# Side-chain replacements in a nanobody against a DUF503 protein

Our target is a bacterial DUF503 domain-containing protein: MNVGVLILILQIPGCSSLKEKRGRLKPLLSRLQKEFKLSAAEVDDHDIWGRTVVACALVSNNAQHTQSALQKVANWVEREWRDMQLEDAQIEII

Our starting binder is this nanobody, numbered sequentially along its chain: QVQLVESGGGLVQVGGSLRLSCVVSGSVSNIHIMGWYRQAPGKRREMVADITRRGTANYAGSVKGRFTISRDNAKKTSYLQMNNVKPEDTGVYYCRLSSILDYWGQGTQVTVSS

A model of the two together, with the target as the first chain:
């Protein structure tokens, strides 16, 4: 059994309140969960407006397939989620 | 096991400088954020500065322009350069690293005397 974890560090340019941050963050989390069939949540920076740390997780029995799937998620976020700027993406198989 | 070892704390005069270091030893996954927090007596622990793996730093307003955080990813080390220190900077300074798990150091005392 393998657990794949993707950590996304995203900058939120022009965000001026925690309410605004949550309004930008909720659609991202929903889209990640629905589009990629994975667990996703903000795991750090809850009280910071200009940055968010999102974790995505998958359970599998094939580590290389999970690595590839999570890399596709990171690439999609960087290219398609223009509401935020992807600063860093890190994948770990547990 | 993972250990965070802070060093560089001590007594410093108002307006002086200190450099804190935090060295990570042991087996730790990718460290995406390294940071420094502080706690004064009777107060909550507060963020002082943090820095991402890519080098983007964030500072508390009370230290901006006076403190500088940096990190050496190869050595798994973070540094906090504290310049123009004020009495309000007195407290225990904790190193934090964020990976899959959160790790905290034991803290190093900084005391600013007039």
């Amino acid at each position: 059994m393998n657990v794949g974890v993707l950590i996304l560090i995203l900058q939120i340019p022009g965000c001026s309140s925690l309410k605004e941050k949550r309004g930008r963050l909720k659609p991202l989390l929903s889209r990640l969960q629905k589009e990629f069939k994975l667990s996703a949540a903000e795991v750090d920076d809850h009280d910071i407006w200009g940055r968010t740390v999102v974790a995505c997780a998958l359970v599998s029995n094939n580590a290389q397939h999970t690595q590839s799937a999570l890399q596709k998620v990171a690439n999609w976020v960087e290219r398609e989620w223009r509401d935020m700027q992807l600063e860093d993406a890190q994948i770990e198989i547990i | 096991q993972v250990q965070l070892v802070e060093s560089g704390g001590g007594l410093v005069q108002v307006g002086g400088s200190l450099r804190l270091s935090c060295v990570v030893s042991g087996s730790v996954s990718n460290i995406h954020i390294m940071g420094w927090y502080r706690q004064a007596p009777g107060k909550r622990r507060e963020m002082v500065a943090d820095i991402t793996r890519r080098g983007t730093a964030n500072y508390a307003g009370s230290v901006k322009g006076r403190f500088t955080i940096s990190r050496d990813n190869a050595k798994k080390t973070s540094y906090l350069q504290m310049n123009n220190v004020k009495p309000e900077d007195t407290g225990v300074y904790y190193c934090r690293l964020s990976s899959i798990l959160d790790y905290w150091g034991q803290g190093t005392q900084v005391t600013v005397s007039s």

Every structure and outcome here reflects a computed picture of the interface, and none comes from an experiment.

## R54H

The R54H variant shows sharply reduced predicted binding. In the binder's CDR2, R54 rests against the target's E87 and D88 and forms a salt bridge with D88. Histidine cannot be placed with confidence, but being shorter and mostly neutral, it probably suits this acidic patch poorly. The starting design remains our baseline.

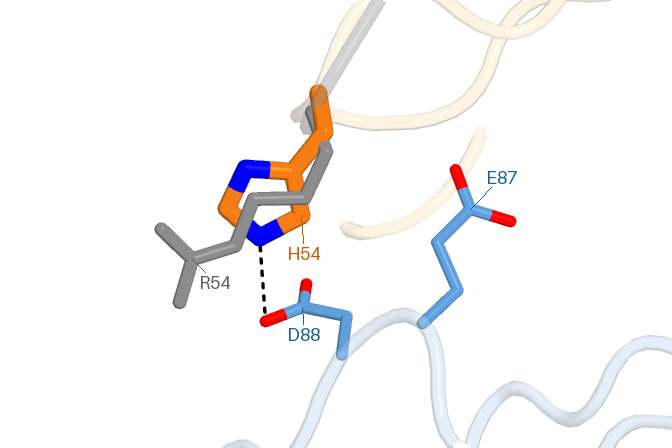
R54H beside target E87 and D88, with the old side chain gray, the new one orange and target residues blue. Here and below, any dashes link polar atoms that lie close in one sampled model; some don't hold up in repeat predictions, and the text doesn't count them.

## H32I

After H32I, the binder is expected to lose affinity relative to the baseline. The CDR1 histidine lies against I7 and I9 on a target strand. Isoleucine keeps both and adds target Q90, so lost contacts cannot explain this. Perhaps a flat ring fits better than a branched chain.

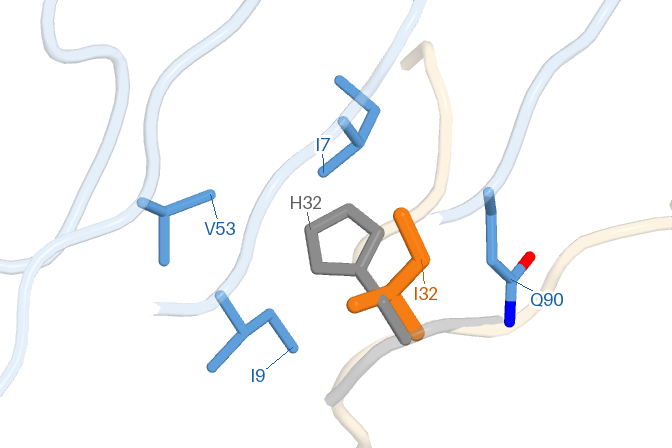
H32I with target I7, I9, V53 and Q90.

## I100Y

For I100Y, the predicted change in binding is a large decrease. In CDR3, I100 fits against the target's V5 and E92, whereas tyrosine keeps only E92. The larger, more polar ring seems a poor match for this spot, and we keep isoleucine.

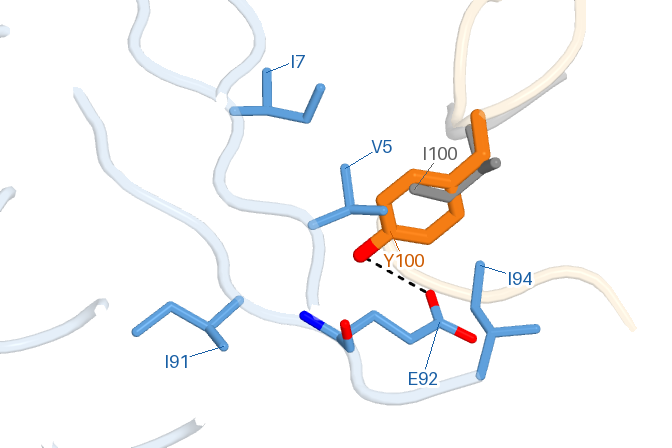
I100Y among target V5, I7, I91, E92 and I94.

## N30R

The N30R variant is predicted to bind more weakly. At this CDR1 position, both side chains lean on the target's Q90. Arginine brings length and charge without finding a salt bridge, though the contacts alone don't account for the loss.

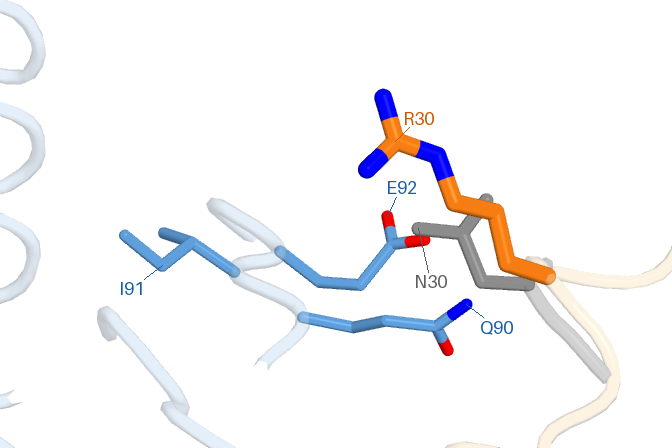
N30R near target Q90, I91 and E92.

## R96K

After R96K, modelled affinity is about level with the baseline. Arginine and lysine both form a salt bridge from CDR3 to the target's D44, so arginine's particular shape seems unnecessary. With no gain, R96 stays.

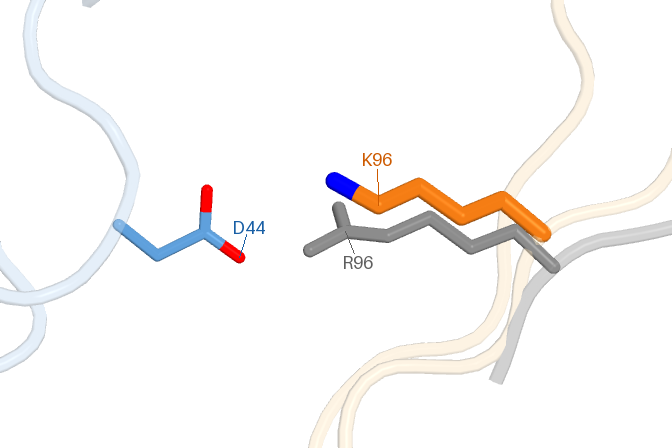
R96K next to target D44.

## H32F

For H32F, the computed change in binding is essentially none. Phenylalanine preserves the CDR1 contacts with target I7 and I9 and also reaches V53. This hydrophobic patch apparently accepts another ring, but the added contact isn't enough to change our baseline.

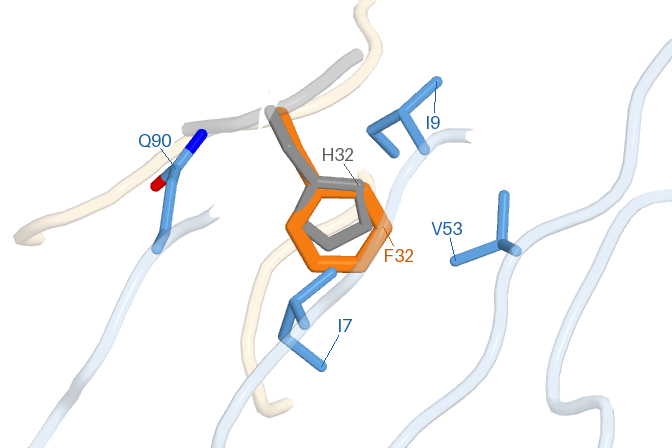
H32F with target I7, I9, V53 and Q90.

## I31T

The I31T variant shows reduced predicted binding. Either side chain only grazes the target's Q90, and the binder's N30 even gains a hydrogen bond to that residue. The contacts leave the loss unexplained, although isoleucine may help hold CDR1 in shape.

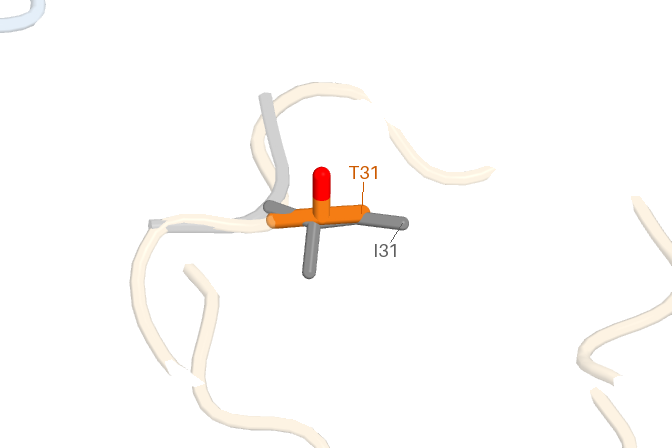
I31T, with no target residue close enough to draw.

## R53S

After R53S, we see a predicted loss in affinity. In CDR2, R53 forms a salt bridge with target D88 and lies along Q90. Serine hydrogen-bonds to both, but those bonds apparently cannot make up for arginine's charge and long contact surface.

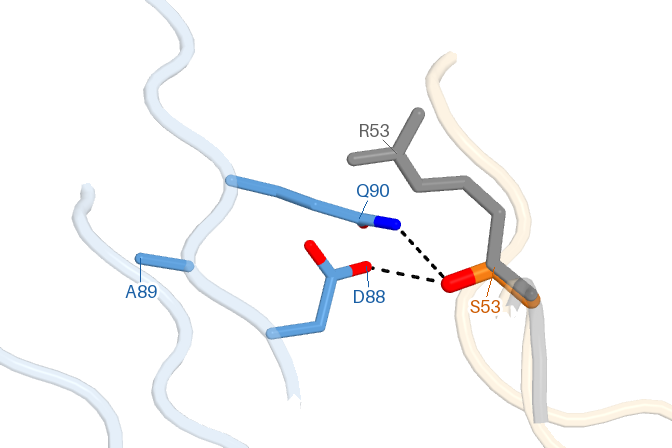
R53S beside target D88, A89 and Q90.

## H32Y

For H32Y, the predicted change in binding is an increase, and this design becomes the baseline. Tyrosine keeps histidine's contacts with target I7 and I9 and adds V53. Recall that phenylalanine touches the same residues without a gain. That comparison points to the hydroxyl group, although this design's contacts don't show what it contributes.

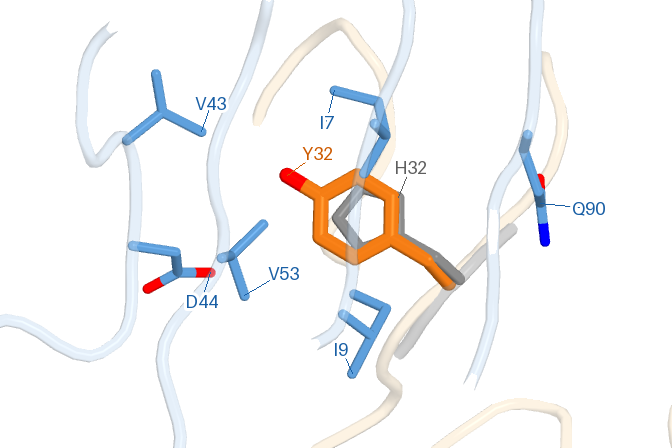
H32Y among target I7, I9, V43, D44, V53 and Q90.

## R54F

The R54F variant shows greatly reduced modelled binding. Phenylalanine still sits against the target's E87 and D88, but the salt bridge to D88 is gone. Taken with the histidine result, this suggests that CDR2 needs positive charge here and that filling the space is not enough.

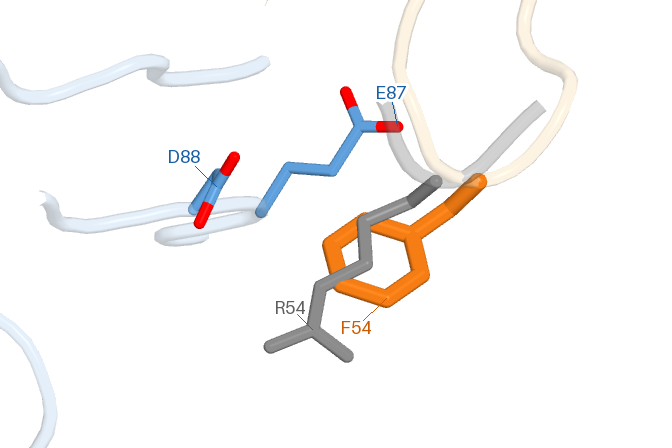
R54F beside target E87 and D88.

## S98K

After S98K, expected affinity roughly matches the baseline. The CDR3 serine hydrogen-bonds to target D44. Lysine presses against D44 and forms salt bridges with it and D45, but it also approaches the target's positive R51, and the binder's R96 loses its own bridge to D44. Gains and costs may cancel, and we keep serine.

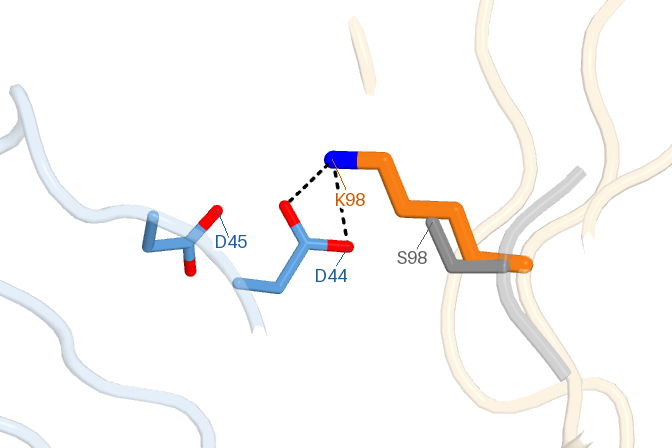
S98K near target D44 and D45.

## I100F

For I100F, the computed change in binding is a decrease. In the current baseline, I100 touches target V5, E92 and I94, and phenylalanine gives up E92. Both aromatic replacements lose part of isoleucine's footprint, which suggests that a compact, branched side chain fits better.

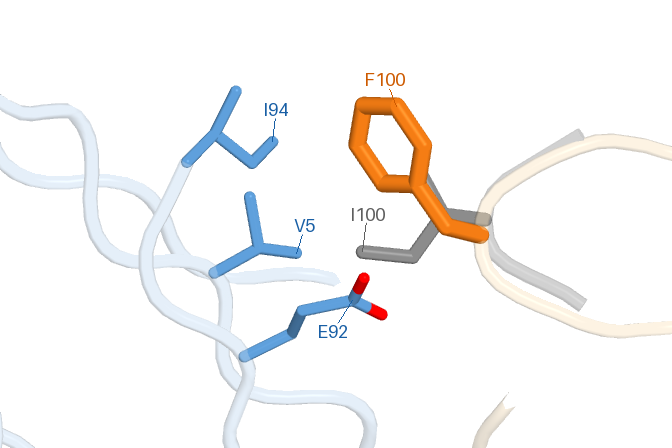
I100F with target V5, E92 and I94.

## I33K

The I33K variant shows improved predicted binding, and we carry it forward alongside H32Y. In CDR1, isoleucine only brushes target D45, R51 and V53. Lysine forms salt bridges with target D44 and D45, while the binder's Y32 gains a hydrogen bond to D44. These attractions seem to outweigh the nearby positive charge of target R51.

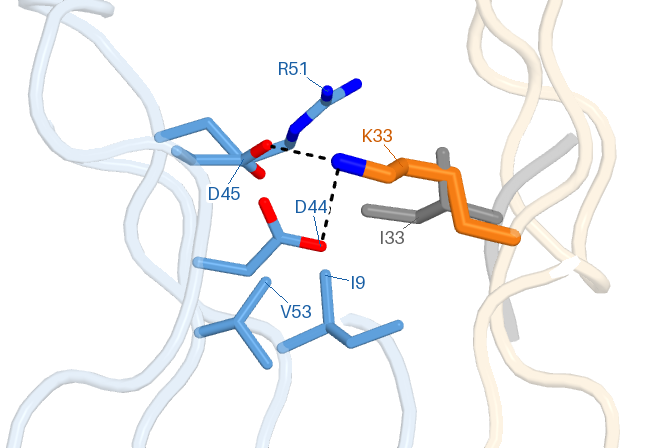
I33K among target I9, D44, D45, R51 and V53.

## T56S

After T56S, predicted affinity stays on a par with the baseline. The CDR2 threonine hydrogen-bonds to target E87. Serine bonds instead to target Q11 and R51, including a backbone hydrogen bond with R51. This looks like an even exchange of polar partners, and threonine stays.

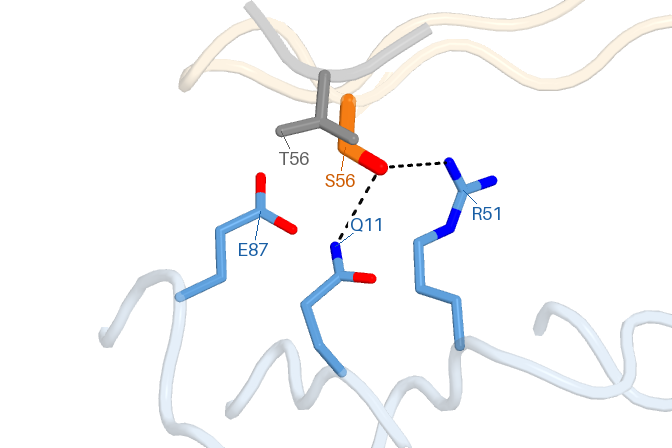
T56S near target Q11, R51 and E87.

## S29T

For S29T, modelled binding shows no real change. The CDR1 serine hydrogen-bonds to target E92, which threonine hardly reaches. That bond may be worth little, as often happens where water can substitute. We keep serine.

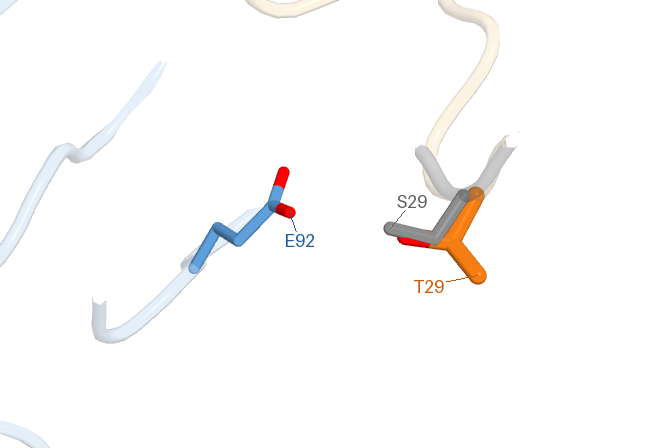
S29T next to target E92.

## K33Q

The K33Q variant is predicted to bind less well. Glutamine trades the salt bridges with target D44 and D45 for a hydrogen bond to D45. It also removes the like charge beside target R51, yet still loses, suggesting that lysine's charge is a net benefit.

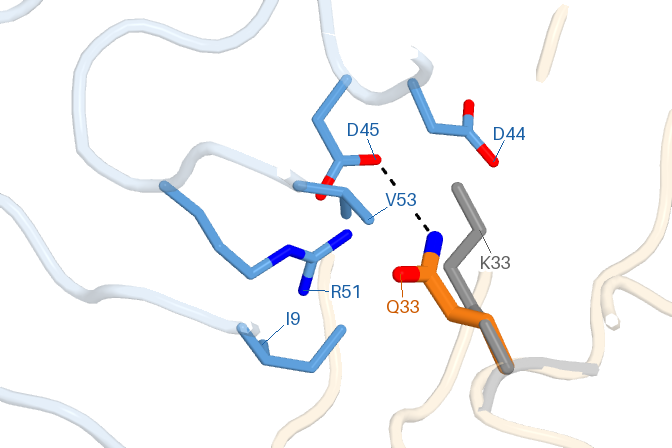
K33Q among target I9, D44, D45, R51 and V53.

## N58L

After N58L, the binder is expected to gain affinity, and this design becomes the baseline. The CDR2 asparagine rests on I48 in a target loop. Leucine keeps that contact and adds target R51. A nonpolar side chain plausibly suits both the isoleucine and the hydrocarbon stretch of the arginine.

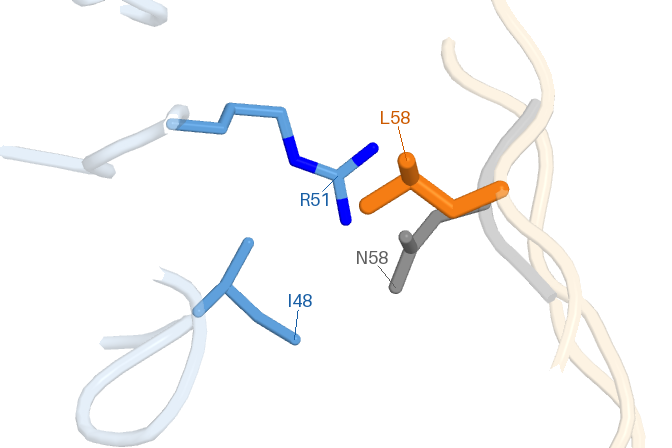
N58L beside target I48 and R51.

## K33I

For K33I, the predicted change in binding is a decrease. Restoring isoleucine removes the salt bridges with target D44 and D45, leaving faint contacts with target I9, D45, R51 and V53. The binder's S98 picks up a hydrogen bond to D44, apparently too little to compensate. Lysine stays.

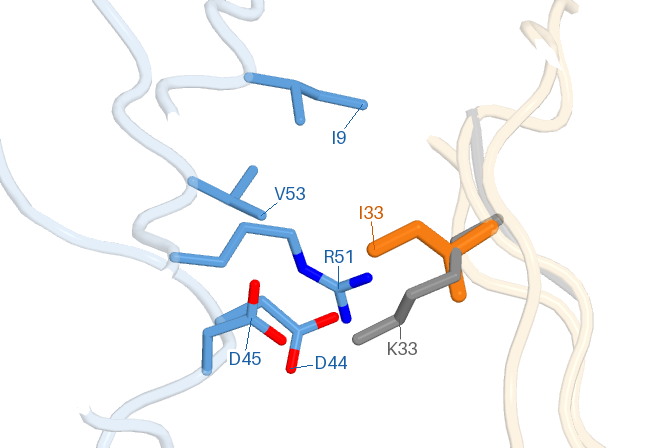
K33I among target I9, D44, D45, R51 and V53.

## R96L

The R96L variant shows about unchanged predicted binding. The salt bridge from CDR3 to target D44 disappears and leucine finds no lasting partner, while the binder's Y32 settles against D44. With the binder's K33 already pairing there, arginine may be redundant. Still, nothing is gained, so we keep R96.

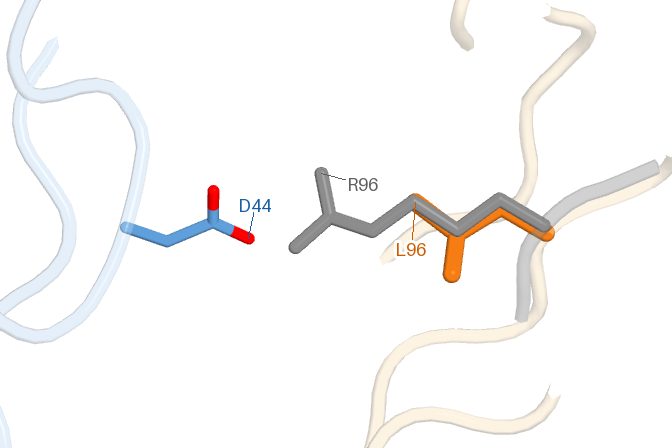
R96L next to target D44.

## H32Y+I33K+N58L

The best design overall carries H32Y+I33K+N58L. It is predicted to bind far better than the start, and its interface is modelled with confidence.

Here is its sequence: QVQLVESGGGLVQVGGSLRLSCVVSGSVSNIYKMGWYRQAPGKRREMVADITRRGTALYAGSVKGRFTISRDNAKKTSYLQMNNVKPEDTGVYYCRLSSILDYWGQGTQVTVSS

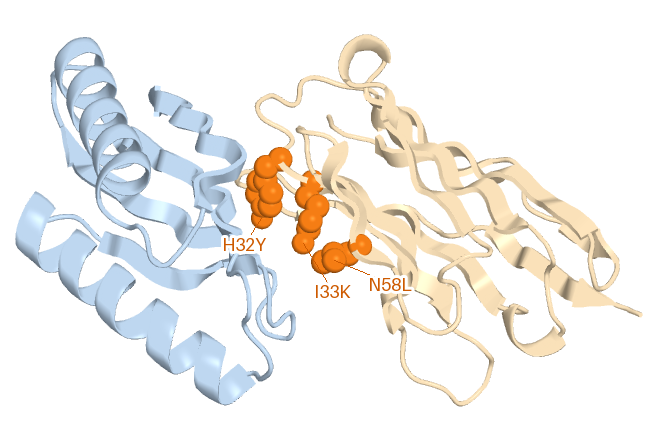
The whole final complex, with the target pale blue, the binder pale orange and the side chains of H32Y+I33K+N58L as orange spheres.

## What this target wants from a binder

In CDR1, the predictions favor tyrosine at position 32, covering the target's I7, I9 and V53 and, in the final design, hydrogen-bonding to D44. Beside it, they favor lysine at 33, facing the target's acidic D44 and D45.

In CDR2, they favor arginines at 53 and 54, along the target strand that carries E87, D88 and Q90. Position 54 is especially sensitive, although its salt bridge is absent from the final model, so charge pairing may not be the whole explanation. Nonpolar contacts complete the picture, with leucine at 58 against target I48 and R51, and isoleucine at 100 in CDR3 against target V5, E92 and I94.

Binder positions 29, 56, 96 and 98 tolerate the replacements tried. The binder's D50 and T52 also contact the target but remain untested.

The predictions argue against histidine or phenylalanine at binder position 54, aromatic rings at 100, neutral residues at 33, serine at 53 and isoleucine at 32. They also disfavor N30R and I31T, for less clear reasons. Finally, an added salt bridge need not raise predicted affinity when it displaces one the binder already makes.